# Antibody Fv variants against a MerR-type helix-turn-helix protein

The target was an HTH MerR-type domain-containing protein from Pseudomonadota, and the sequence used may represent a single domain of it.

Target sequence: MQIGKLAALTGVSIRMLRYYESAGLLHPARTDAGYRSFTSEDVDIVRRILILNGAGFTLPVVRRLLNCVHSGMEPCEELKTKVREQLTQIDCQFEALSESRKLLNKLLMI

Starting Fv, heavy and light variable domains: VH: QITLKESGPTLVKPTQTLTLTCSFSGFSLSNLLIGVGWIRQPPGKALEWLALILAADYKEHTTSLKTRLTISKDTSKNQVVLTMTNMDPVDTATYYCARARITALPGSESFDIWGQGTTVTVSS VL: ELVLTQPPSVSAAPGQKVTISCSGSSSNIGIGSVSWYQQLPGTAPKLLIYDNNKRPSGIPDRFSGSKSGTSATLGITGLQTGDEADYYCGTWDDSLDDHVFGGGTELTVL

The predicted pose of the binder on its target:
């Protein structure tokens, strides 16, 4: 599929898909005319990039995690430590939002 | 605290090359969604976007000036450098660097923290 | 000719409401997110609105943004003399591969 179809399927702009390729997160083949050619696997990779980026990981970590998921290889201890640290931060954010929700519910007498 | 500061010459002769440095602190260019952009404003005129650089050394330049602009970064120094060749009196402006935040969505780009700007005059 | 069109000036009395329009096309506002910037005299621009309608921390809720079709609107209620400034809309244009700003709107509080 061409980049425009990948953009439509993922909701990610063509500009950002070019950026993901430049960042080494996507590796499309080229057609004889020089256009990028993507597969259904690239749709899954883009969706995983969105999840990992939304979780607050840096580009080097996102790249390493994508390689582990794609290859089925177990992450090294350094990478696991980064994942645990990020999970702790996510848990803290979740607790803070939970407390805010409790306060707002009390204000509405619910 | 997030800050950006522009530095470089304030007076440039026509045909010379302008080199501006943006020194920033309080953030890094390691986040996929964070970049540094350059925007200029001629005296009494509107803002004009010039260029953007992102974490993966991904670069974008305004189409009208693409052949004259070079943008680069040194992540170890927290600096971004803009080079503009063949300066002309119409390029007289205040030059700003700013932190860009983007998302994967189309057109989702904003410049949330700006430097104070540096005024560059191009004159014989 | 500007890609994004704004009125050159608007005015209203203190305490009143004003709106500033930004007209674009399907290649920019139609598909993308709009930001708004305030530039007080002699100062750098300051982000007021991002992602069409979101306010950064520290921006009062009397500033609001909206988008409809290929147009965006900045709303300011409870006008204060300190709101006298130039206001710019901005977004990415997929056709030009450029970030574009409107021509700016000078707000006068009478």
């Amino acid at each position: 599929m061409q980049i425009g179809k990948l953009a439509a399927l993922t909701g990610v702009s063509i500009r950002m898909l070019r950026y993901y390729e430049s960042a080494g997160l996507l590796h499309p083949a080229r057609t004889d005319a020089g256009y990028r050619s993507f597969t259904s696997e690239d749709v899954d990779i883009v969706r995983r990039i969105l999840i990992l980026n939304g979780a607050g990981f840096t580009l080097p970590v996102v790249r390493r995690l994508l390689n582990c998921v794609h290859s089925g290889m177990e992450p090294c201890e350094e990478l696991k430590t980064k994942v645990r640290e990020q999970l702790t931060q996510i848990d803290c954010q979740f607790e803070a939002l939970s407390e805010s929700r409790k306060l707002l519910n009390k204000l509405l007498m619910i | 605290q997030i800050t950006l500061k522009e530095s470089g010459p304030t007076l440039v002769k026509p045909t010379q090359t302008l080199t501006l440095t943006c020194s920033f602190s309080g953030f890094s260019l390691s986040n996929l969604l964070i970049g540094v952009g350059w925007i200029r404003q001629p005296p009494g005129k509107a803002l004009e976007w010039l260029a953007l650089i992102l974490a993966a050394d991904y670069k974008e330049h305004t189409t009208s000036l693409k052949t004259r602009l070079t943008i680069s970064k040194d992540t170890s120094k927290n600096q971004v450098v803009l080079t503009m060749t063949n300066m002309d009196p119409v390029d007289t402006a205040t030059y700003y660097c700013a932190r860009a935040r983007i998302t994967a969505l189309p057109g989702s780009e904003s410049f949330d923290i700006w430097g104070q700007g540096t005024t560059v005059t191009v004159s014989s | 000719e500007l890609v994004l069109t704004q009125p050159p000036s608007v005015s209203a009395a203190p305490g009143q409401k004003v709106t500033i329009s930004c007209s674009g096309s399907s290649s920019n506002i139609g598909i993308g997110s709009v930001s708004w910037y305030q530039q007080l005299p002699g100062t750098a621009p300051k982000l007021l609105i991002y992602d069409n309608n979101k306010r950064p921390s520290g921006i009062p809720d009397r500033f609001s943004g909206s988008k409809s079709g290929t147009s965006a609107t900045l709303g300011i209620t409870g006008l204060q003399t300190g709101d006298e400034a130039d206001y710019y809309c901005g977004t990415w244009d997929d056709s030009l591969d450029d970030h574009v700003f409107g021509g700016g709107t000078e707000l006068t509080v009478l």

The site centered on the target helix bearing R15, M16, Y19, Y20, S22 and A23. It also took in the preceding loop around S13 and a second region, where N53 and L59 lay in helices on either side of a loop containing T58. Residues are numbered sequentially along each chain, not by an antibody numbering scheme.

In the starting design, heavy S30 and L32 of CDR-H1 met the second region, with L32 also reaching target Y19 and Y20. Heavy L54 and Y58 of CDR-H2 rested against target Y19, while CDR-H3 touched target V12, S13 and M16. Target R15 formed salt bridges with heavy E60 and E109 and lay against light W92, and light D97 paired with target R18.

Every structure and binding effect described here was computed, not measured. Each variant was made from, and compared with, the best design up to that point, called the parent.

## 1. Heavy P106D

Heavy P106D, in CDR-H3, was computed to be favorable. Proline had rested against target S13, whereas aspartate hydrogen-bonded to it through the backbone. Nearby, heavy L105 took over the backbone pairing with target S13 from heavy A104 and gained contact with target L50. The A104 backbone now bonded to target Y20, although heavy A55 lost its bond to target Y19.

Proline restricts the backbone and has no amide hydrogen to donate, so its removal may have let the loop settle into a better arrangement. This variant became the parent.

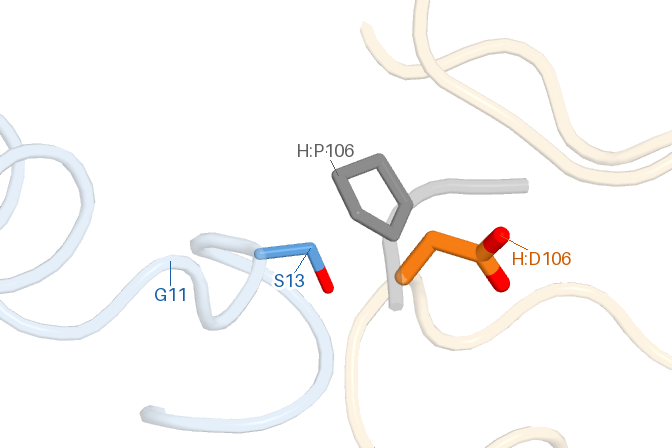
Heavy P106D near target G11 and S13, with the old side chain in gray, the new one in orange and target residues in blue. In every panel, a dashed line is a polar contact in that particular model; some don't hold up in repeat predictions, and the text doesn't count them.

## 2. Heavy L32S

In CDR-H1, heavy L32S was expected to hurt. Leucine had spanned both parts of the site, touching target Y19, Y20, L25, N53 and L59. Serine kept only the contact and backbone hydrogen bond with Y19. Heavy S30 also lost its backbone bond to target L59, and heavy L33 parted from target N53. A small polar side chain probably could not fill this largely hydrophobic space or hold the neighboring residues in place.

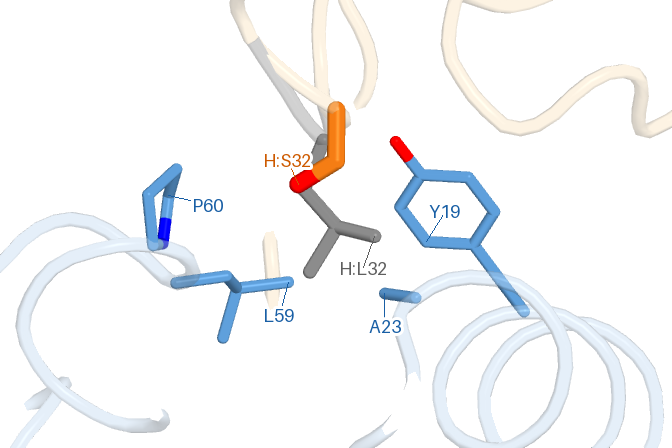
Heavy L32S with target Y19, A23, L59 and P60, the old binder overlaid on the new pose.

## 3. Heavy L54F

The CDR-H2 edit heavy L54F was computed to be strongly unfavorable. Leucine had lain against target Y19, but the phenylalanine variant could not be placed reliably on the target. There were therefore no new contacts from which to explain the loss.

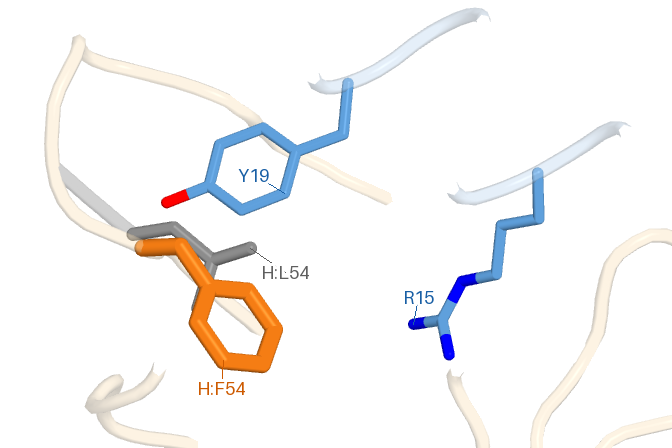
Heavy L54F beside target R15 and Y19.

## 4. Heavy L54Y

Heavy L54Y was expected to hurt binding. Tyrosine still touched target Y19, as leucine had, but the surroundings suffered. Heavy E60 lost its salt bridge to target R15, heavy Y58 left target S22, and heavy L32 no longer reached target L25. Accommodating this particular ring may have shifted the neighboring loops, a cost that its own contact did not reveal.

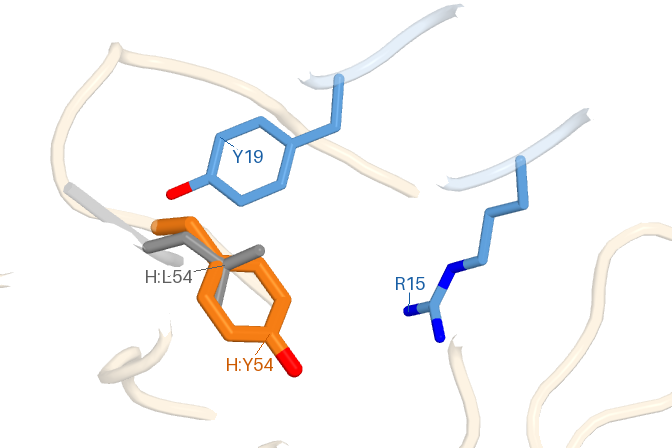
Heavy L54Y beside target R15 and Y19.

## 5. Heavy L32Y

An aromatic edit in CDR-H1, heavy L32Y, was computed to be unfavorable. Tyrosine kept leucine's interactions with target Y19 and L59, but traded Y20, L25 and N53 for A23 and P60. Heavy L33 moved from target N53 to L59, and heavy S30 lost its backbone bond to target L59. The ring appeared to sit differently from leucine, and the gains, including heavy L105 against target V12, did not compensate.

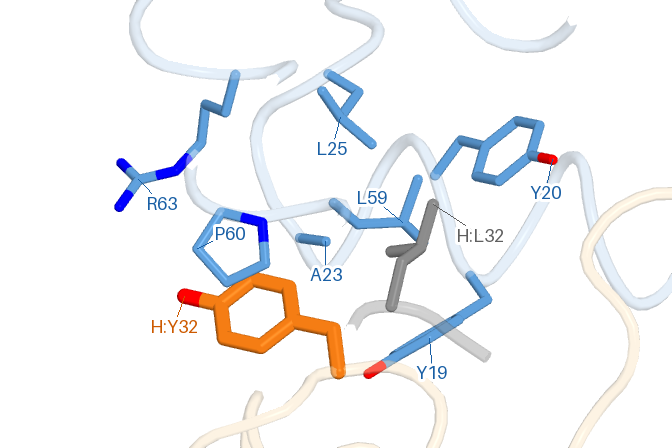
Heavy L32Y among target Y19, Y20, A23, L25, L59, P60 and R63.

## 6. Heavy A104F

Heavy A104F, in CDR-H3, was expected to hurt severely. Alanine had hydrogen-bonded to target Y20 through its backbone, and no dependable bound structure emerged with phenylalanine. The loop may have lacked room for a large ring, though no contacts were available to confirm this.

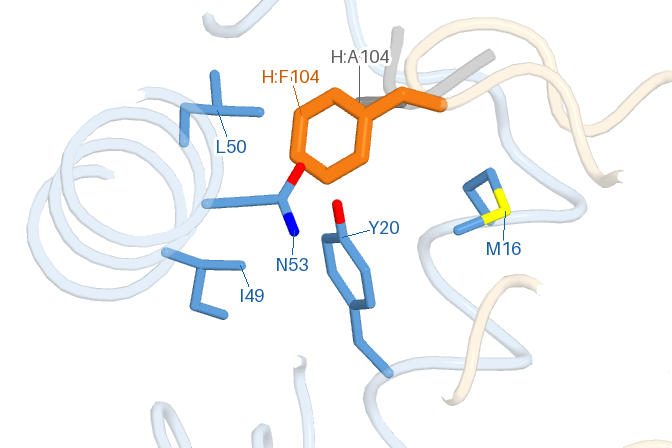
Heavy A104F with target M16, Y20, I49, L50 and N53.

## 7. Heavy L54W

Heavy L54W was computed to be about neutral. Tryptophan preserved leucine's contact with target Y19, and only the backbone bond from heavy A104 to target Y20 disappeared. Because the largest aromatic residue was tolerated, size alone could not explain the results for phenylalanine and tyrosine. With no gain, the parent kept leucine.

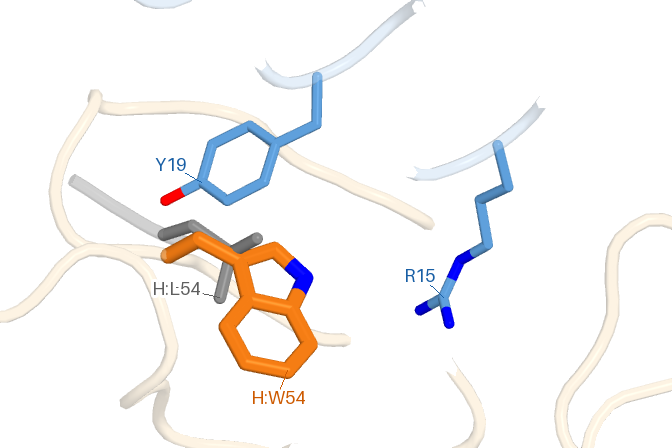
Heavy L54W beside target R15 and Y19.

## 8. Heavy L32V

Shortening the side chain with heavy L32V was expected to hurt. Valine lost all of leucine's interactions, including the backbone bond to target Y19, and touched only target P60. Heavy S30 lost its bond to target L59, while heavy L33 and I102 came away from target N53 and M16, respectively. Heavy Y58 did gain target R18. Hydrophobic character alone seemed insufficient, perhaps because valine branches close to the backbone and lacks leucine's reach.

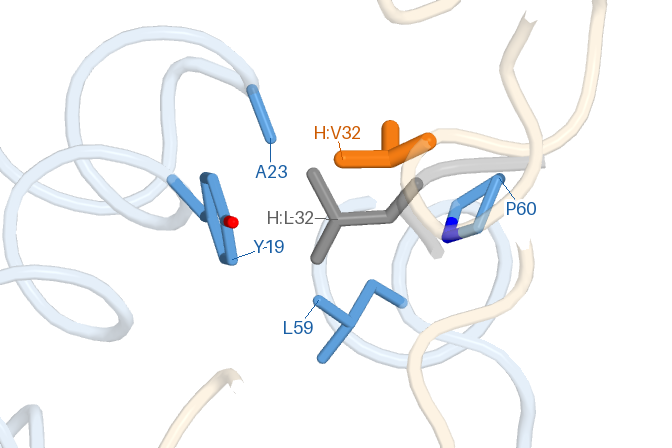
Heavy L32V with target Y19, A23, L59 and P60, the old binder overlaid on the new pose.

## 9. Heavy E109T

Heavy E109T, in CDR-H3, was expected to make little difference. A hydrogen bond from threonine replaced glutamate's salt bridge with target R15, and heavy A55 regained its backbone bond to target Y19. The negative charge appeared dispensable, possibly because heavy E60 already paired with the same arginine. The edit was not carried forward.

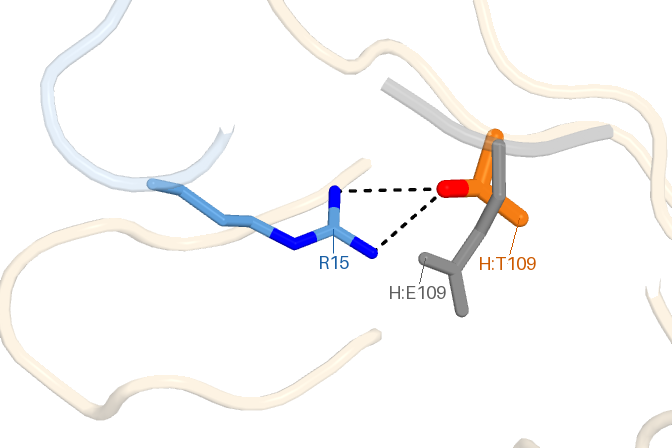
Heavy E109T beside target R15.

## 10. Heavy G107Q

Adding a side chain in CDR-H3 with heavy G107Q was computed to be unfavorable. Glutamine kept glycine's backbone bond to target R15 and added contacts with target S13, R15 and M16, but heavy D106 lost its bond to S13. Glycine allows backbone angles that strain other residues, so the extra contacts may have come at the expense of loop shape.

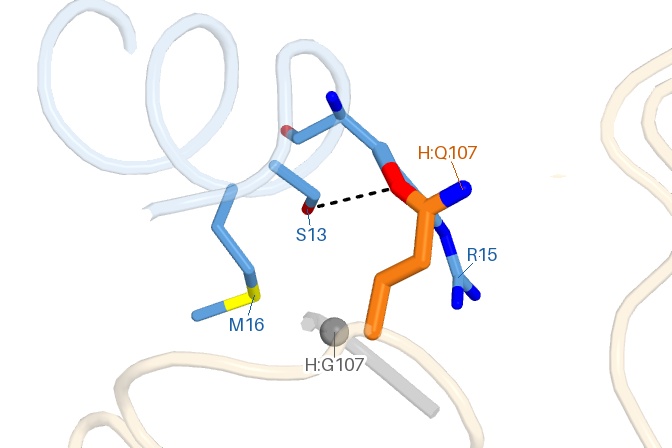
Heavy G107Q with target S13, R15 and M16.

## 11. Heavy I102L

Heavy I102L, also in CDR-H3, was expected to help. Both isoleucine and leucine lay against target M16, so the contacts did not explain the gain. Leucine branches one carbon farther from the backbone and may have fitted the flexible, nonpolar methionine more comfortably. The edit joined heavy P106D in the new parent.

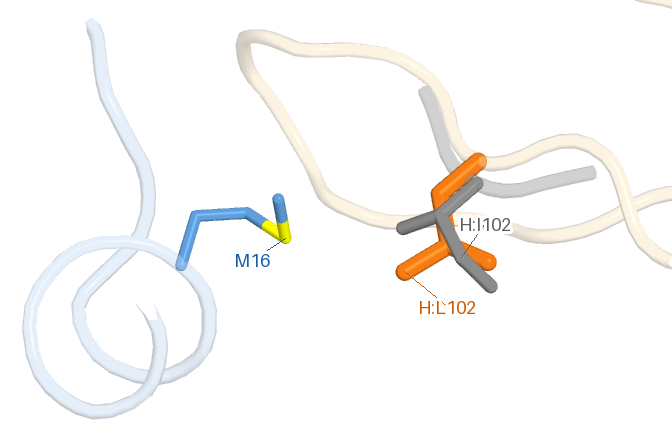
Heavy I102L beside target M16.

## 12. Heavy D106Y

The computed effect of heavy D106Y was roughly neutral. Tyrosine made the same backbone hydrogen bond to target S13 as aspartate. That such different side chains performed alike suggested that the earlier gain here came from removing proline more than from adding a charge. The parent retained aspartate.

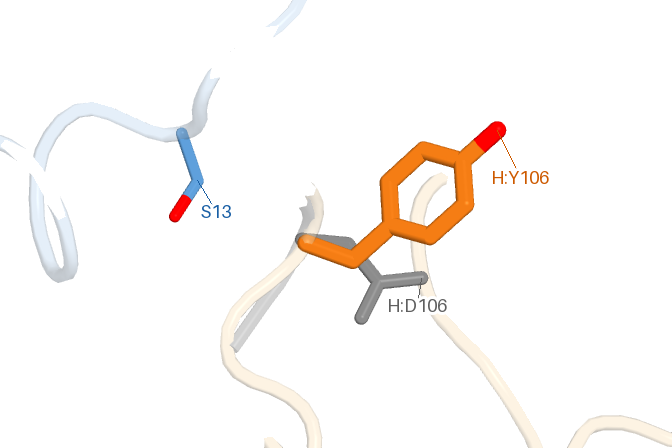
Heavy D106Y beside target S13.

## 13. Heavy A55Y

In CDR-H2, heavy A55Y was computed to be unfavorable. Alanine had only grazed target Y19 and L59, whereas tyrosine made fuller contact with target L59 and P60. Nothing was lost elsewhere, leaving the result unexplained by the contacts. Crowding or partial burial of the hydroxyl group might have outweighed the added surface.

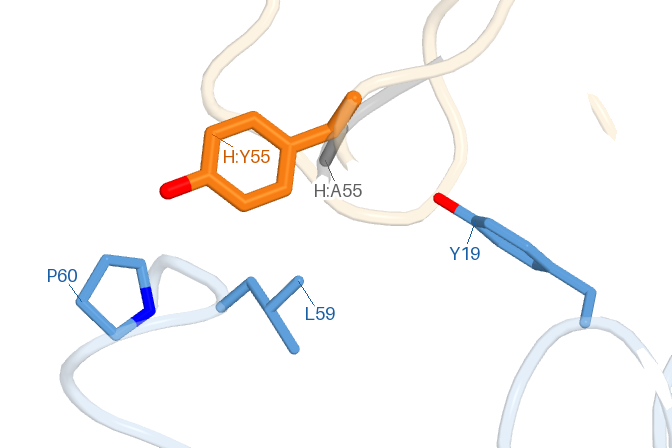
Heavy A55Y with target Y19, L59 and P60.

## 14. Heavy L32D

Introducing a charge with heavy L32D was expected to hurt. Aspartate kept the interactions with target Y19 but exchanged Y20 and L25 for T58 and L59, hydrogen-bonding to the L59 backbone. Heavy S30 lost its hold on those same target residues, T58 and L59, and heavy L33 lost target N53. New contacts from heavy A56 to target Y19 and heavy E60 to target R15 did not offset this. The carboxylate apparently turned toward a polar partner and displaced heavy S30.

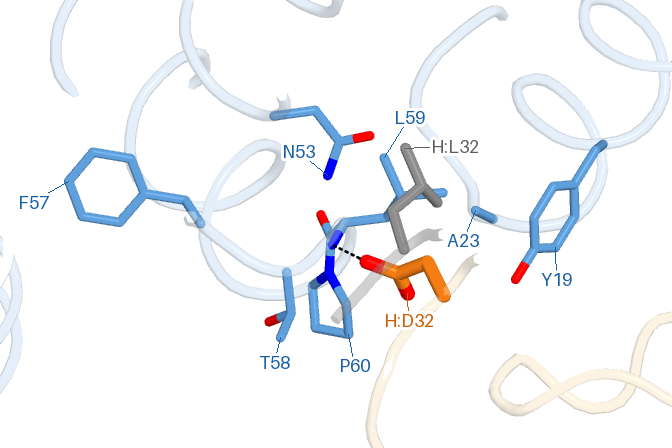
Heavy L32D among target Y19, A23, N53, F57, T58, L59 and P60.

## 15. Heavy E109A

Heavy E109A was computed to be favorable. The salt bridge from this position to target R15 vanished, alanine made no consistent target contact, and heavy D106 lost its backbone bond to target S13. These losses could not account for an improvement.

With heavy E60 still bridging to target R15, a second glutamate may have cost more in shedding water than it returned. Threonine, neutral in an earlier parent, might have retained part of that polar cost. The alanine variant became the parent.

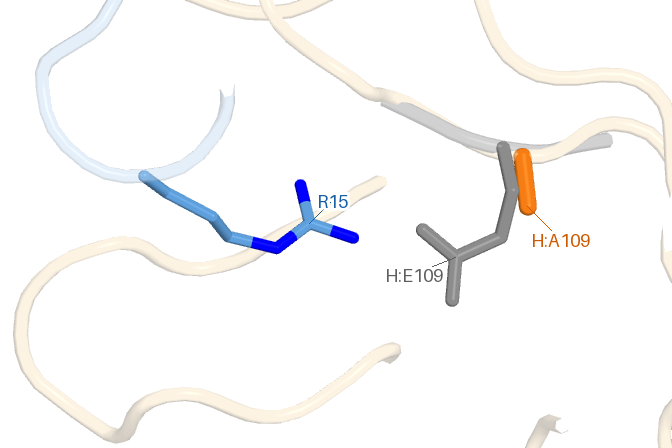
Heavy E109A beside target R15.

## 16. Heavy L102R

Binding was expected to suffer from heavy L102R. Leucine's contact with target M16 disappeared, and the new arginine sat close to the positive charge of target R15. Lost hydrophobic contact and charge repulsion probably both contributed, and the parent kept leucine.

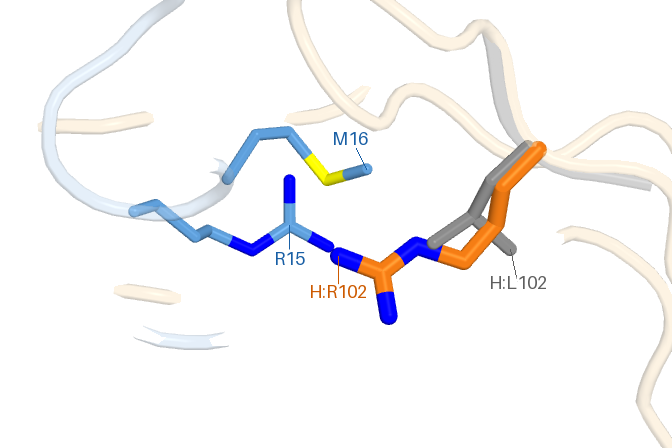
Heavy L102R with target R15 and M16.

## 17. Heavy L32W

Heavy L32W was computed to be highly unfavorable. Tryptophan retained leucine's interactions with target Y19, Y20 and N53, lost L25, and reached I49 and L59. Heavy L33 again parted from target N53. The bulky ring may have wedged between the two parts of the site, although the contact changes alone did not explain so large a loss.

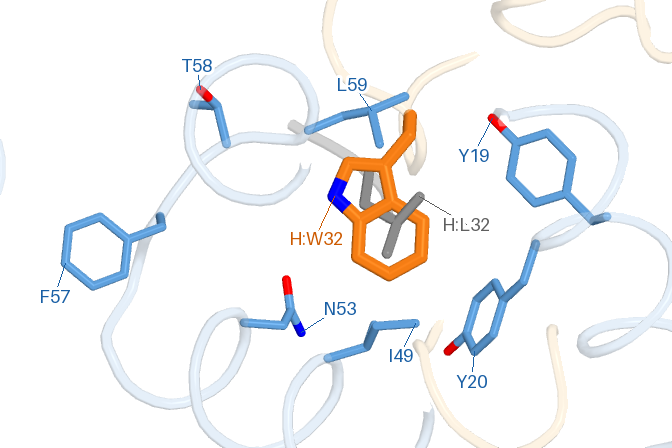
Heavy L32W among target Y19, Y20, I49, N53, F57, T58 and L59.

## Final design

The best design was variant 15, carrying heavy P106D, I102L and E109A, all in CDR-H3. It was computed to be far more favorable than the start, with moderate confidence in its predicted interface.

Final Fv: VH: QITLKESGPTLVKPTQTLTLTCSFSGFSLSNLLIGVGWIRQPPGKALEWLALILAADYKEHTTSLKTRLTISKDTSKNQVVLTMTNMDPVDTATYYCARARLTALDGSASFDIWGQGTTVTVSS VL: ELVLTQPPSVSAAPGQKVTISCSGSSSNIGIGSVSWYQQLPGTAPKLLIYDNNKRPSGIPDRFSGSKSGTSATLGITGLQTGDEADYYCGTWDDSLDDHVFGGGTELTVL

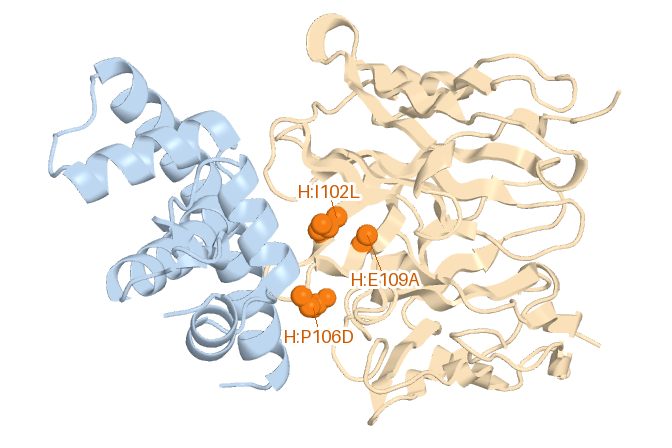
The final complex, with the target in pale blue, the binder in pale orange and the side chains changed by heavy I102L, P106D and E109A as orange spheres.

## What the target wanted from a binder

The predictions favored hydrophobic contact around target Y19, supplied by heavy L32, L54 and Y58. Leucine was preferred at heavy 32, where it also reached target Y20, L25 and N53. Every replacement tried there was unfavorable and separated heavy L33 from target N53, and most also broke the backbone bond between heavy S30 and target L59. Heavy 54 accepted leucine or tryptophan, but fared worse with phenylalanine or tyrosine.

In CDR-H3, the models favored leucine at heavy 102 against target M16, along with backbone hydrogen bonds from heavy A104, L105 and G107 to target Y20, S13 and R15, respectively. Aspartate was preferred to proline at heavy 106, and tyrosine served about as well. Target R15 was engaged by acidic heavy E60 and aromatic light W92, neither of which was varied, while heavy 109 did better as alanine than as a second acid.

The predictions argued against large rings at heavy 32, 55 and 104, glutamine in place of heavy G107, and a positive charge at heavy 102 near target R15. Overall, they favored side chains that fitted without disturbing neighboring interactions over those that simply touched more of the target.